# Fitting a nanobody to CoA pyrophosphatase

A tyrosine on a β-strand stood out in the binding site, among hydrophobic side chains and loops dotted with prolines and acidic residues. It belonged to the target, CoA pyrophosphatase from an Acidimicrobiia bacterium.

Target sequence: MPRAVGRLRAERSSVTSPLSVADVRRLLARHPTDRPVEPSFHGARIAAVLVALADGSSGAEVLLTRRSMIVSSHKGQVAFPGGRVDSGETVTEAALREAHEEVGLDPALAEPFAELAHLNTEVSRSYIVPVVAELAEPFPLSASSVEVDHVFWAALGDFLRPGVHRSEWWSDGDRTREVHFYDVAGENVWGVTAAVLTELLTLTLPDD

Starting nanobody: EVQLVESGGGLVQAGGSLRLSCVASGINIRYRIMAWYRQPPGNERDWVATIIRSVTSYADSVKGRFTVSRDNAKNTLYLQMNSLEPEDTATYYCWDFQSGIWGQGTLVTVSS

Folding the sequences together gives this model.
Amino acid sequence: MPRAVGRLRAERSSVTSPLSVADVRRLLARHPTDRPVEPSFHGARIAAVLVALADGSSGAEVLLTRRSMIVSSHKGQVAFPGGRVDSGETVTEAALREAHEEVGLDPALAEPFAELAHLNTEVSRSYIVPVVAELAEPFPLSASSVEVDHVFWAALGDFLRPGVHRSEWWSDGDRTREVHFYDVAGENVWGVTAAVLTELLTLTLPDD
Amino acid sequence: EVQLVESGGGLVQAGGSLRLSCVASGINIRYRIMAWYRQPPGNERDWVATIIRSVTSYADSVKGRFTVSRDNAKNTLYLQMNSLEPEDTATYYCWDFQSGIWGQGTLVTVSS
Repeated sequence: MPRAVGRLRAERSSVTSPLSVADVRRLLARHPTDRPVEPSFHGARIAAVLVALADGSSGAEVLLTRRSMIVSSHKGQVAFPGGRVDSGETVTEAALREAHEEVGLDPALAEPFAELAHLNTEVSRSYIVPVVAELAEPFPLSASSVEVDHVFWAALGDFLRPGVHRSEWWSDGDRTREVHFYDVAGENVWGVTAAVLTELLTLTLPDD
Repeated sequence: EVQLVESGGGLVQAGGSLRLSCVASGINIRYRIMAWYRQPPGNERDWVATIIRSVTSYADSVKGRFTVSRDNAKNTLYLQMNSLEPEDTATYYCWDFQSGIWGQGTLVTVSS
């Protein structure tokens, strides 16, 4: 049953140089994706998350947060900035507003350029839209909401190092699905965040 | 370059029906999160219905009376409104959550 770990590791071993955000832009533009999925929930809340990328010294880095151990419903989980799309807001506007509220990111500094595949999540019964945006550099940012304990940038290449990634096959009634885990920057990344990262990494790996 | 053009509004008696249309250009509605909103006179815009792929959602005030649908070949979103009540009087707007474009709206007046 579990075979996905070997494939991701093999693809990682063929990467010889760090990807830039420009490389990510180019690779995402070349891959047609079926971004909409069937919502799993009637009346599901539409939510947006910001996949913010910036070039650091080791290639493209992604902005992540660790949720508060005390006040957050996702205690201690690593997540992209994001939240519910308000009435009259676009998904991009919501992602940027939530990032501003949670980590102080000025929306004017971010340039949205793509979406990743939409996702359903059972935990919040939400339909999630990941919005990918570029910043000029990985600006130092800090928690500016009681729901966030820690804000950090992680190099995309760090998710591909030996020993960082693992996967499991989970049964959800009649369905089995591969779930991904990453240990990066002293954090355990899983759930929706890991799913989004796995797609991003898969789409940006070189094909033969 | 994204445009949404609503039509099909008008004066109708209570209990009547109308079908609104929203023709889109510059986007492919198949890949969009689309909605209908309405603005009653002197009030804020209220959410009416949303469609993602084949799944629809409705405000409680319109459930069972209104149906949102789309024709991907015509790039057109529809709102079928049945059993209209005077409280349904509003300007109706088509909305794309991803581009944030509003149409010009189409006025529906329901007389008693």

Every structure and binding outcome described here was predicted by computer, and none was measured. Residues are numbered sequentially along each chain, without an antibody numbering scheme.

In the starting model, that tyrosine, Tyr127, and the target's Ile46 met isoleucines from the nanobody's binding loops CDR1 and CDR2. CDR2 also followed the target's Pro36–Pro39 stretch, while CDR3 lay against its Gly88–Val91 segment. Each round mutated the current lead, the best design up to that point, and was judged against it.

## Round 1: F97E

The binder's Phe97, in CDR3, rested against target Ile46 and Val85 and shared a backbone hydrogen bond with Val91. With glutamate there, the design was predicted to bind far more weakly. No reliable pose emerged, but a charged group would probably be costly to bury against these hydrophobic side chains.

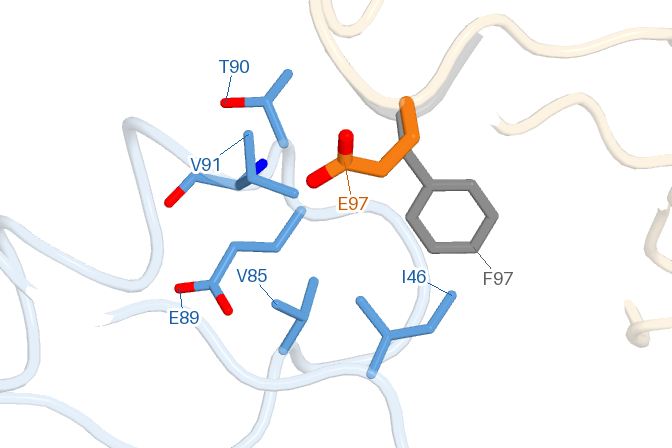
F97E laid onto the earlier pose near target Ile46, Val85 and Val91, with the old side chain gray, the new one orange and target residues blue. Only one of the repeated predictions is pictured each time, with dashes for its possible hydrogen bonds; only those that persist from model to model count as bonds in the text.

## Round 2: I52F and R53K

In CDR2, Ile52 touched target Pro39, Ile46 and Tyr127, while Arg53 lay against target Pro36 and Glu38 and hydrogen-bonded to the Pro36 backbone. The double mutant ranked far lower and could not be placed with confidence. A rigid ring at position 52 may have crowded the site, though the mutations were not separated here.

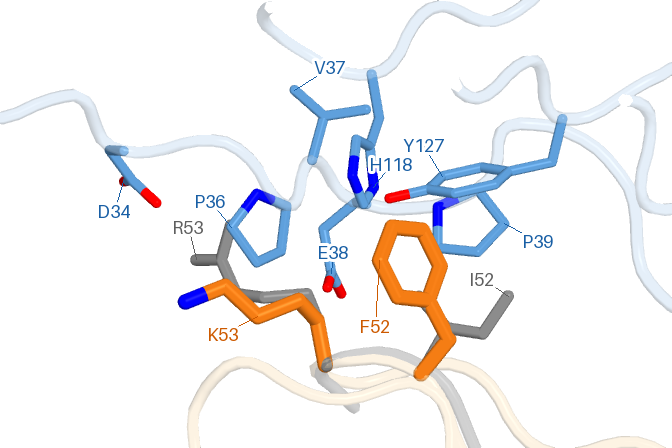
I52F and R53K laid onto the earlier pose, beside target Pro36, Glu38, Pro39 and Tyr127.

## Round 3: S54F

The binder's Ser54 hydrogen-bonded to target Glu38 through both its backbone and its hydroxyl. Phenylalanine was predicted to be severely damaging. The variant's pose was uncertain; a likely cause was the exchange of a small hydrogen-bond donor for a bulky ring beside a carboxylate.

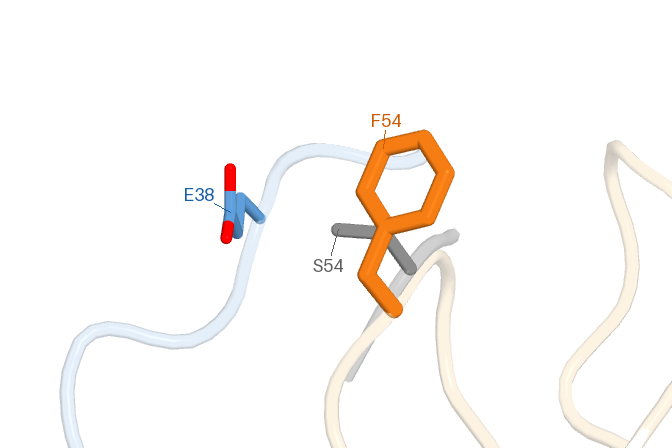
S54F beside target Glu38.

## Round 4: S57D

Ser57 of CDR2 only grazed target Gly43. The aspartate variant ranked higher and became the current lead. Asp57 made the same faint contact, so the contacts did not explain the gain.

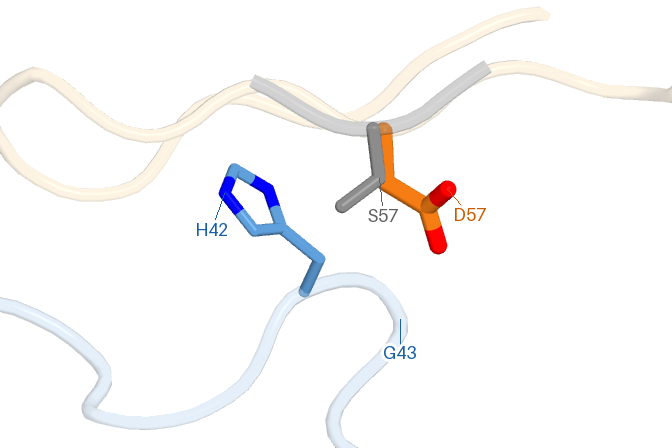
S57D near target His42 and Gly43.

## Round 5: I33M

In the new lead, Ile33 of CDR1 sat against target His118 and Tyr127. Methionine made the design a much poorer predicted binder, with no dependable pose. The longer, more flexible chain may have fitted badly with the surrounding loops as they then stood.

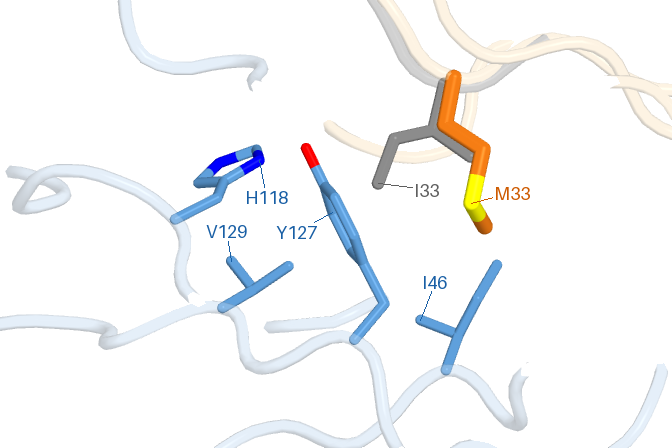
I33M laid onto the earlier pose, among target Ile46, His118, Tyr127 and Val129.

## Round 6: R53F

The binder's Arg53 now ran along target Pro36, Val37 and Glu38, with a hydrogen bond to the Pro36 backbone and a salt bridge to Asp34. Phenylalanine was predicted to destabilize the complex greatly. The ring kept the packing, and the binder's Ile33 gained contact with target Ile46, but the polar interactions were gone. This acidic loop probably preferred a flexible, positive partner.

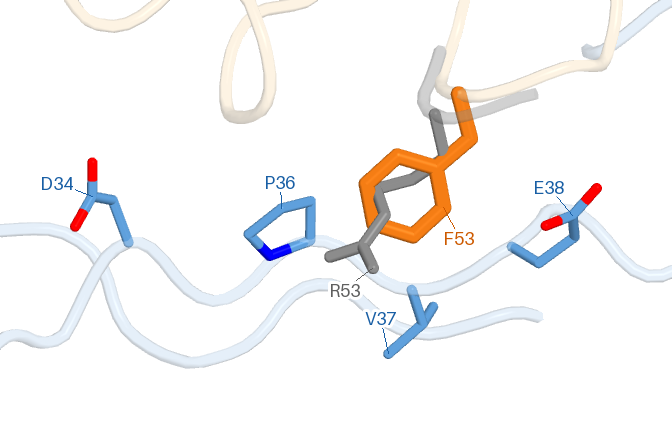
R53F alongside target Asp34, Pro36, Val37 and Glu38.

## Round 7: Q98Y

Gln98 in CDR3 leaned on target Glu115 and hydrogen-bonded to it. The tyrosine variant was predicted to bind more weakly. Tyr98 still touched Glu115 but made no hydrogen bond, and may have shielded the carboxylate from water without offering anything in return.

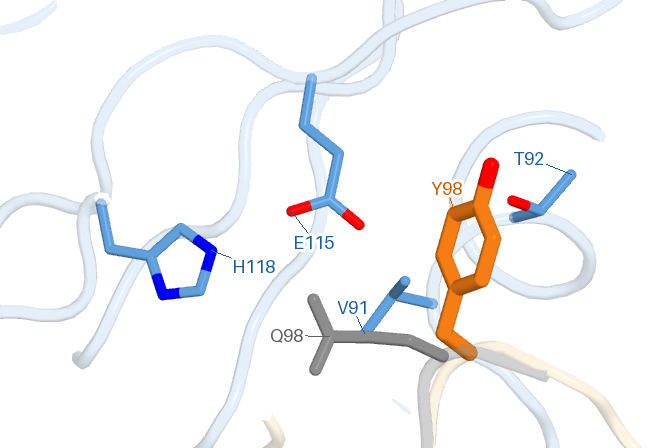
Q98Y near target Val91, Glu115 and His118.

## Round 8: I52M and R53W

These mutations replaced the binder's Ile52, which contacted target Pro39, Ile46 and Tyr127, and its Arg53, which engaged target Asp34 and Pro36–Glu38. The pair ranked far lower. No trustworthy pose was found. Tryptophan may have shared phenylalanine's difficulty at position 53, but the methionine could also have contributed.

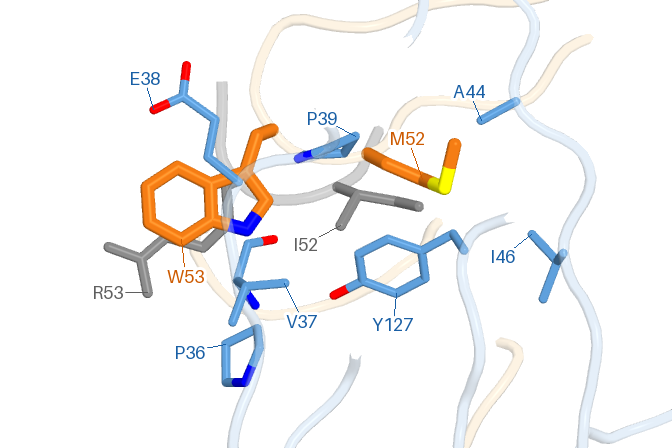
I52M and R53W with target Pro36, Glu38, Pro39, Ile46 and Tyr127.

## Round 9: Y31D and F97Y

Tyr31 of CDR1 brushed target Asp34 and Pro36, while the binder's Phe97 met target Ile46, Val85 and the Val91 backbone. Together, the mutations were predicted to be advantageous, and both were carried forward.

Asp31 lightly touched target Arg35 and Pro36, Tyr97 preserved the phenylalanine's contacts, and the binder's framework residue Tyr37 came to rest on target Gly88. Unlike glutamate, tyrosine kept a ring at position 97, which probably suited the hydrophobic patch. Neither mutation could be credited alone.

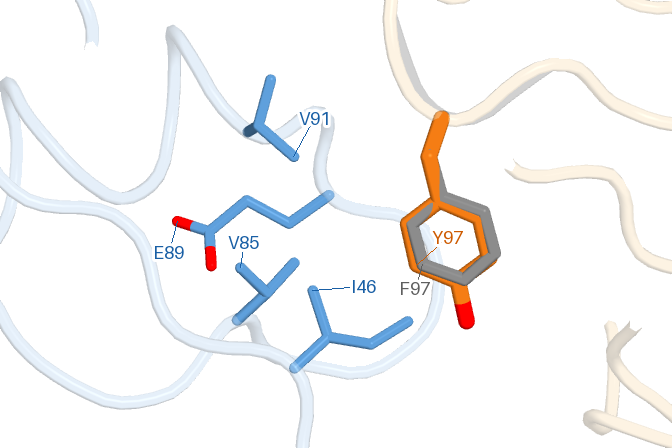
F97Y beside target Ile46, Val85, Glu89 and Val91.

## Round 10: I33M

This mutation returned in the updated lead, where the binder's Ile33 rested on target Tyr127. It ranked far lower again. Met33 reached target Ile46 and Val129 as well as Tyr127, but CDR2 lost the hydrogen bonds from Arg53 to target Pro36 and from the Ser54 backbone to target Glu38. Extra packing by one loop seemed to have displaced its neighbor.

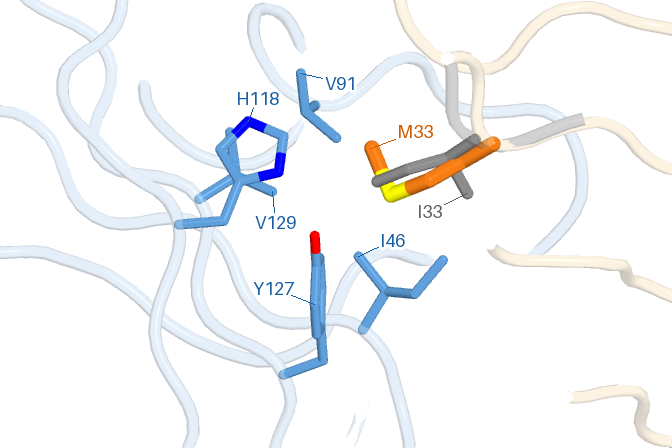
I33M among target Ile46, His118, Tyr127 and Val129.

## Round 11: R53K

The binder's Arg53 lay along target Pro36–Glu38 and hydrogen-bonded to the Pro36 backbone. Lysine was predicted to be tolerated, with no clear gain, and was not kept. It retained the packing but lost the hydrogen bond, and the binder's Tyr37 left target Gly88.

Set beside R53F, this suggested that charge and flexibility mattered more than that bond. It also pointed to I52F as the likelier problem in round 2, although the lead had since changed.

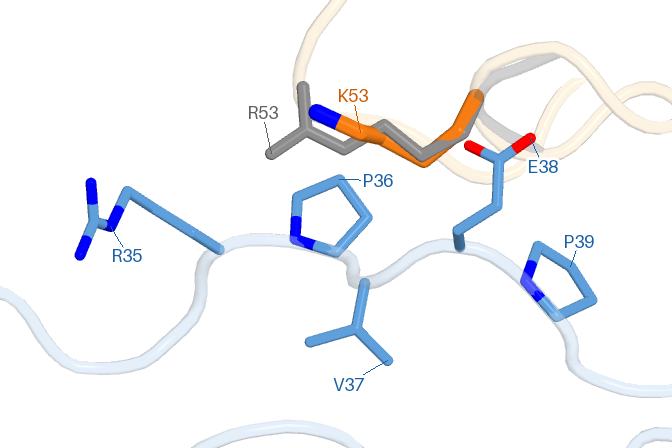
R53K along target Pro36, Val37 and Glu38.

## Round 12: Q98V

The binder's Gln98 still touched and hydrogen-bonded to target Glu115. With valine the design ranked about the same, so the current lead stood. Val98 only skimmed target Thr90, Val91 and Glu115, while the binder's Ile33 gained packing against target His118 and its Tyr97 against target Val91. These gains may have offset the lost bond, and valine would crowd Glu115 less than tyrosine.

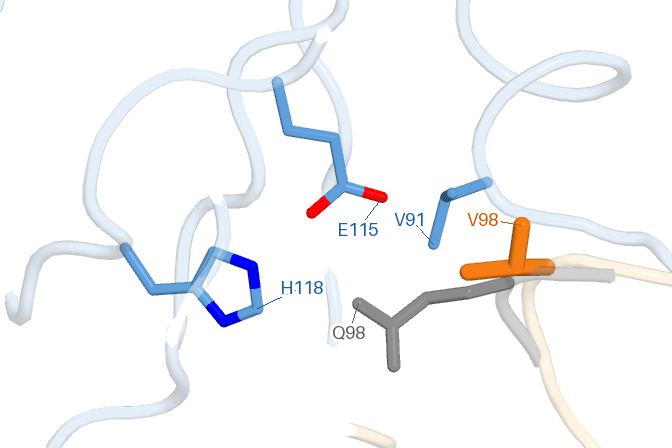
Q98V near target Val91, Glu115 and His118.

## Round 13: I33M and R53K

The binder's Ile33, against target Tyr127, and its Arg53, along target Pro36–Glu38, were replaced together. Predicted binding was essentially unchanged, and the pair was not adopted. Met33 contacted target Ile46, His118, Tyr127 and Val129, and Lys53 kept the loop packing without the hydrogen bond. Elsewhere, the binder's Arg32 gained a salt bridge to target Asp34, while its Tyr97 lost target Val85.

Methionine alone had ranked far lower in this same lead, so lysine apparently compensated, perhaps by letting the loops settle differently. The effects of mutations need not add up.

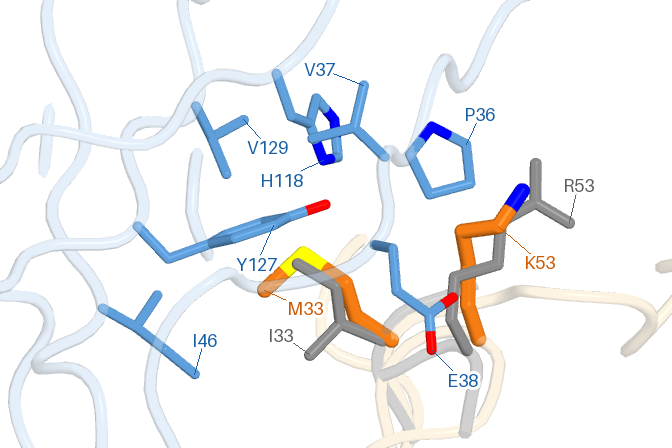
I33M and R53K with target Pro36, Glu38, Ile46, His118 and Tyr127.

## Round 14: R53P

Proline next took the place of the binder's Arg53, which followed target Pro36–Glu38 and bonded to the Pro36 backbone. The result was a far poorer predicted binder, lacking a credible pose. Proline removed the charge and the long side chain, and its restricted backbone may also have distorted CDR2.

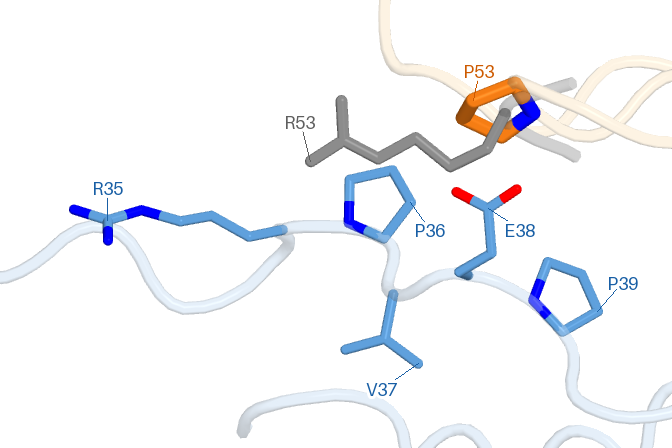
R53P beside target Pro36, Val37 and Glu38.

## Round 15: W95H

Trp95 of CDR3 spread across target Gly88, Glu89 and Thr90. Histidine was predicted to be highly damaging. It kept only a glancing contact with Glu89, suggesting that the smaller, more polar ring could not cover this loop as the indole had.

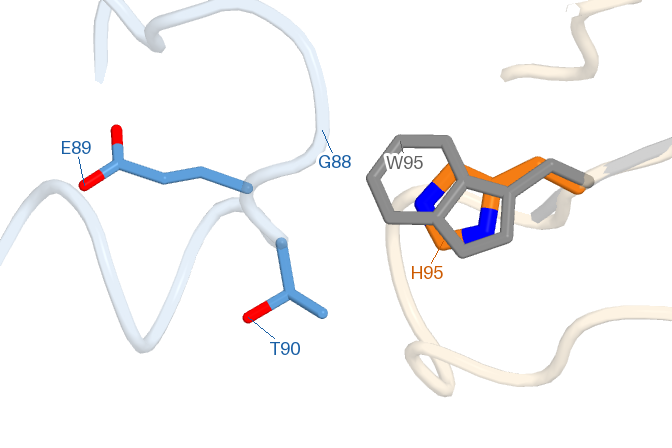
W95H next to target Gly88, Glu89 and Thr90.

## Round 16: Q98R

The binder's Gln98, a neutral hydrogen-bond partner of target Glu115, became arginine. This design was predicted to bind more tightly and took over as the current lead.

Arg98 stayed against Glu115, formed salt bridges with it and with target Asp34, and hydrogen-bonded to the backbone of target Thr33. The binder's Asp31 now pressed against target Pro36 and Asp34, bringing like charges close. The new bridges probably outweighed that repulsion.

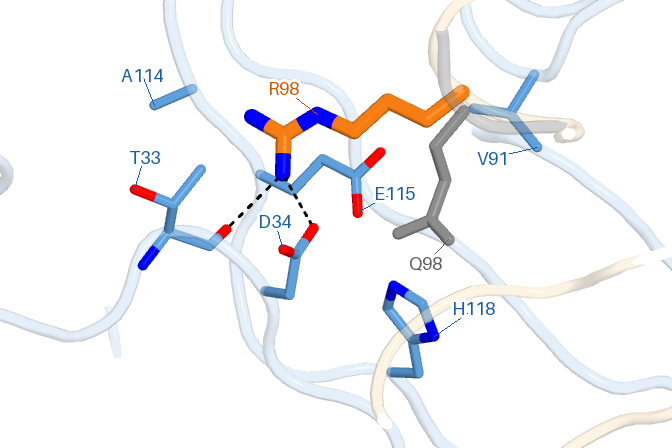
Q98R with target Thr33, Asp34 and Glu115.

## Round 17: R98K

Lysine replaced the binder's Arg98, which linked target Thr33, Asp34 and Glu115. The variant ranked about level with the lead, and arginine stayed. Lys98 reproduced the same interactions, implying that a long, positive side chain was enough.

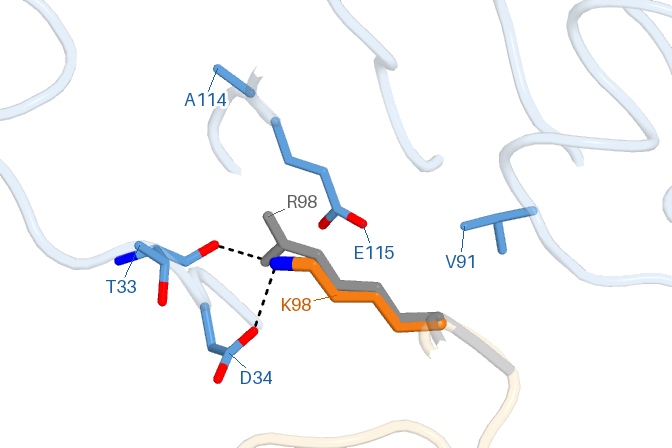
R98K with target Thr33, Asp34 and Glu115.

## The final design

The best design came from round 16 and carried Y31D, S57D, F97Y and Q98R. It ranked far higher than the starting nanobody, and its interface was predicted with confidence.

Final sequence: EVQLVESGGGLVQAGGSLRLSCVASGINIRDRIMAWYRQPPGNERDWVATIIRSVTDYADSVKGRFTVSRDNAKNTLYLQMNSLEPEDTATYYCWDYRSGIWGQGTLVTVSS

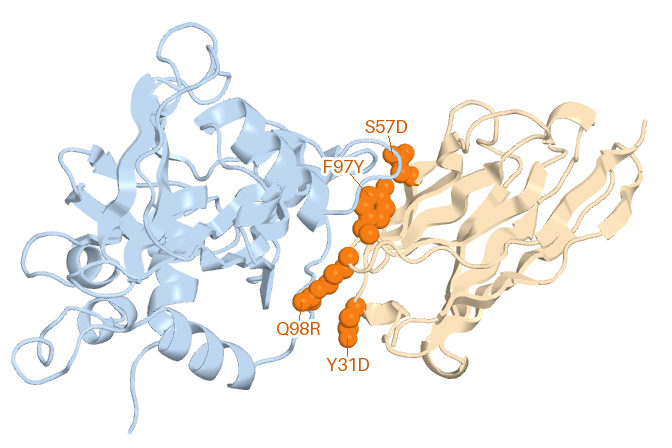
The final complex, with the target pale blue, the binder pale orange and side chains that differ from the start as orange spheres.

## What this target wanted from a binder

In CDR3, the predictions favored a broad tryptophan at position 95 over target Gly88–Thr90, an aromatic ring at 97 against target Ile46 and Val85, and arginine or lysine at 98 between target Asp34 and Glu115. Around target Tyr127, they favored isoleucines at binder positions 33 and 52. The target's Pro36–Glu38 stretch was best matched by a flexible, positive residue at 53 and a small hydrogen-bonding serine at 54. Aspartate at 57 was favored for unclear reasons, and aspartate at 31 was tested only alongside F97Y.

The predictions argued against an acid at 97, histidine at 95, tyrosine at 98, phenylalanine at 53 or 54, and proline at 53. Replacing Ile52 looked risky, though it was never tried alone, and methionine at 33 was tolerated only when paired with lysine at 53.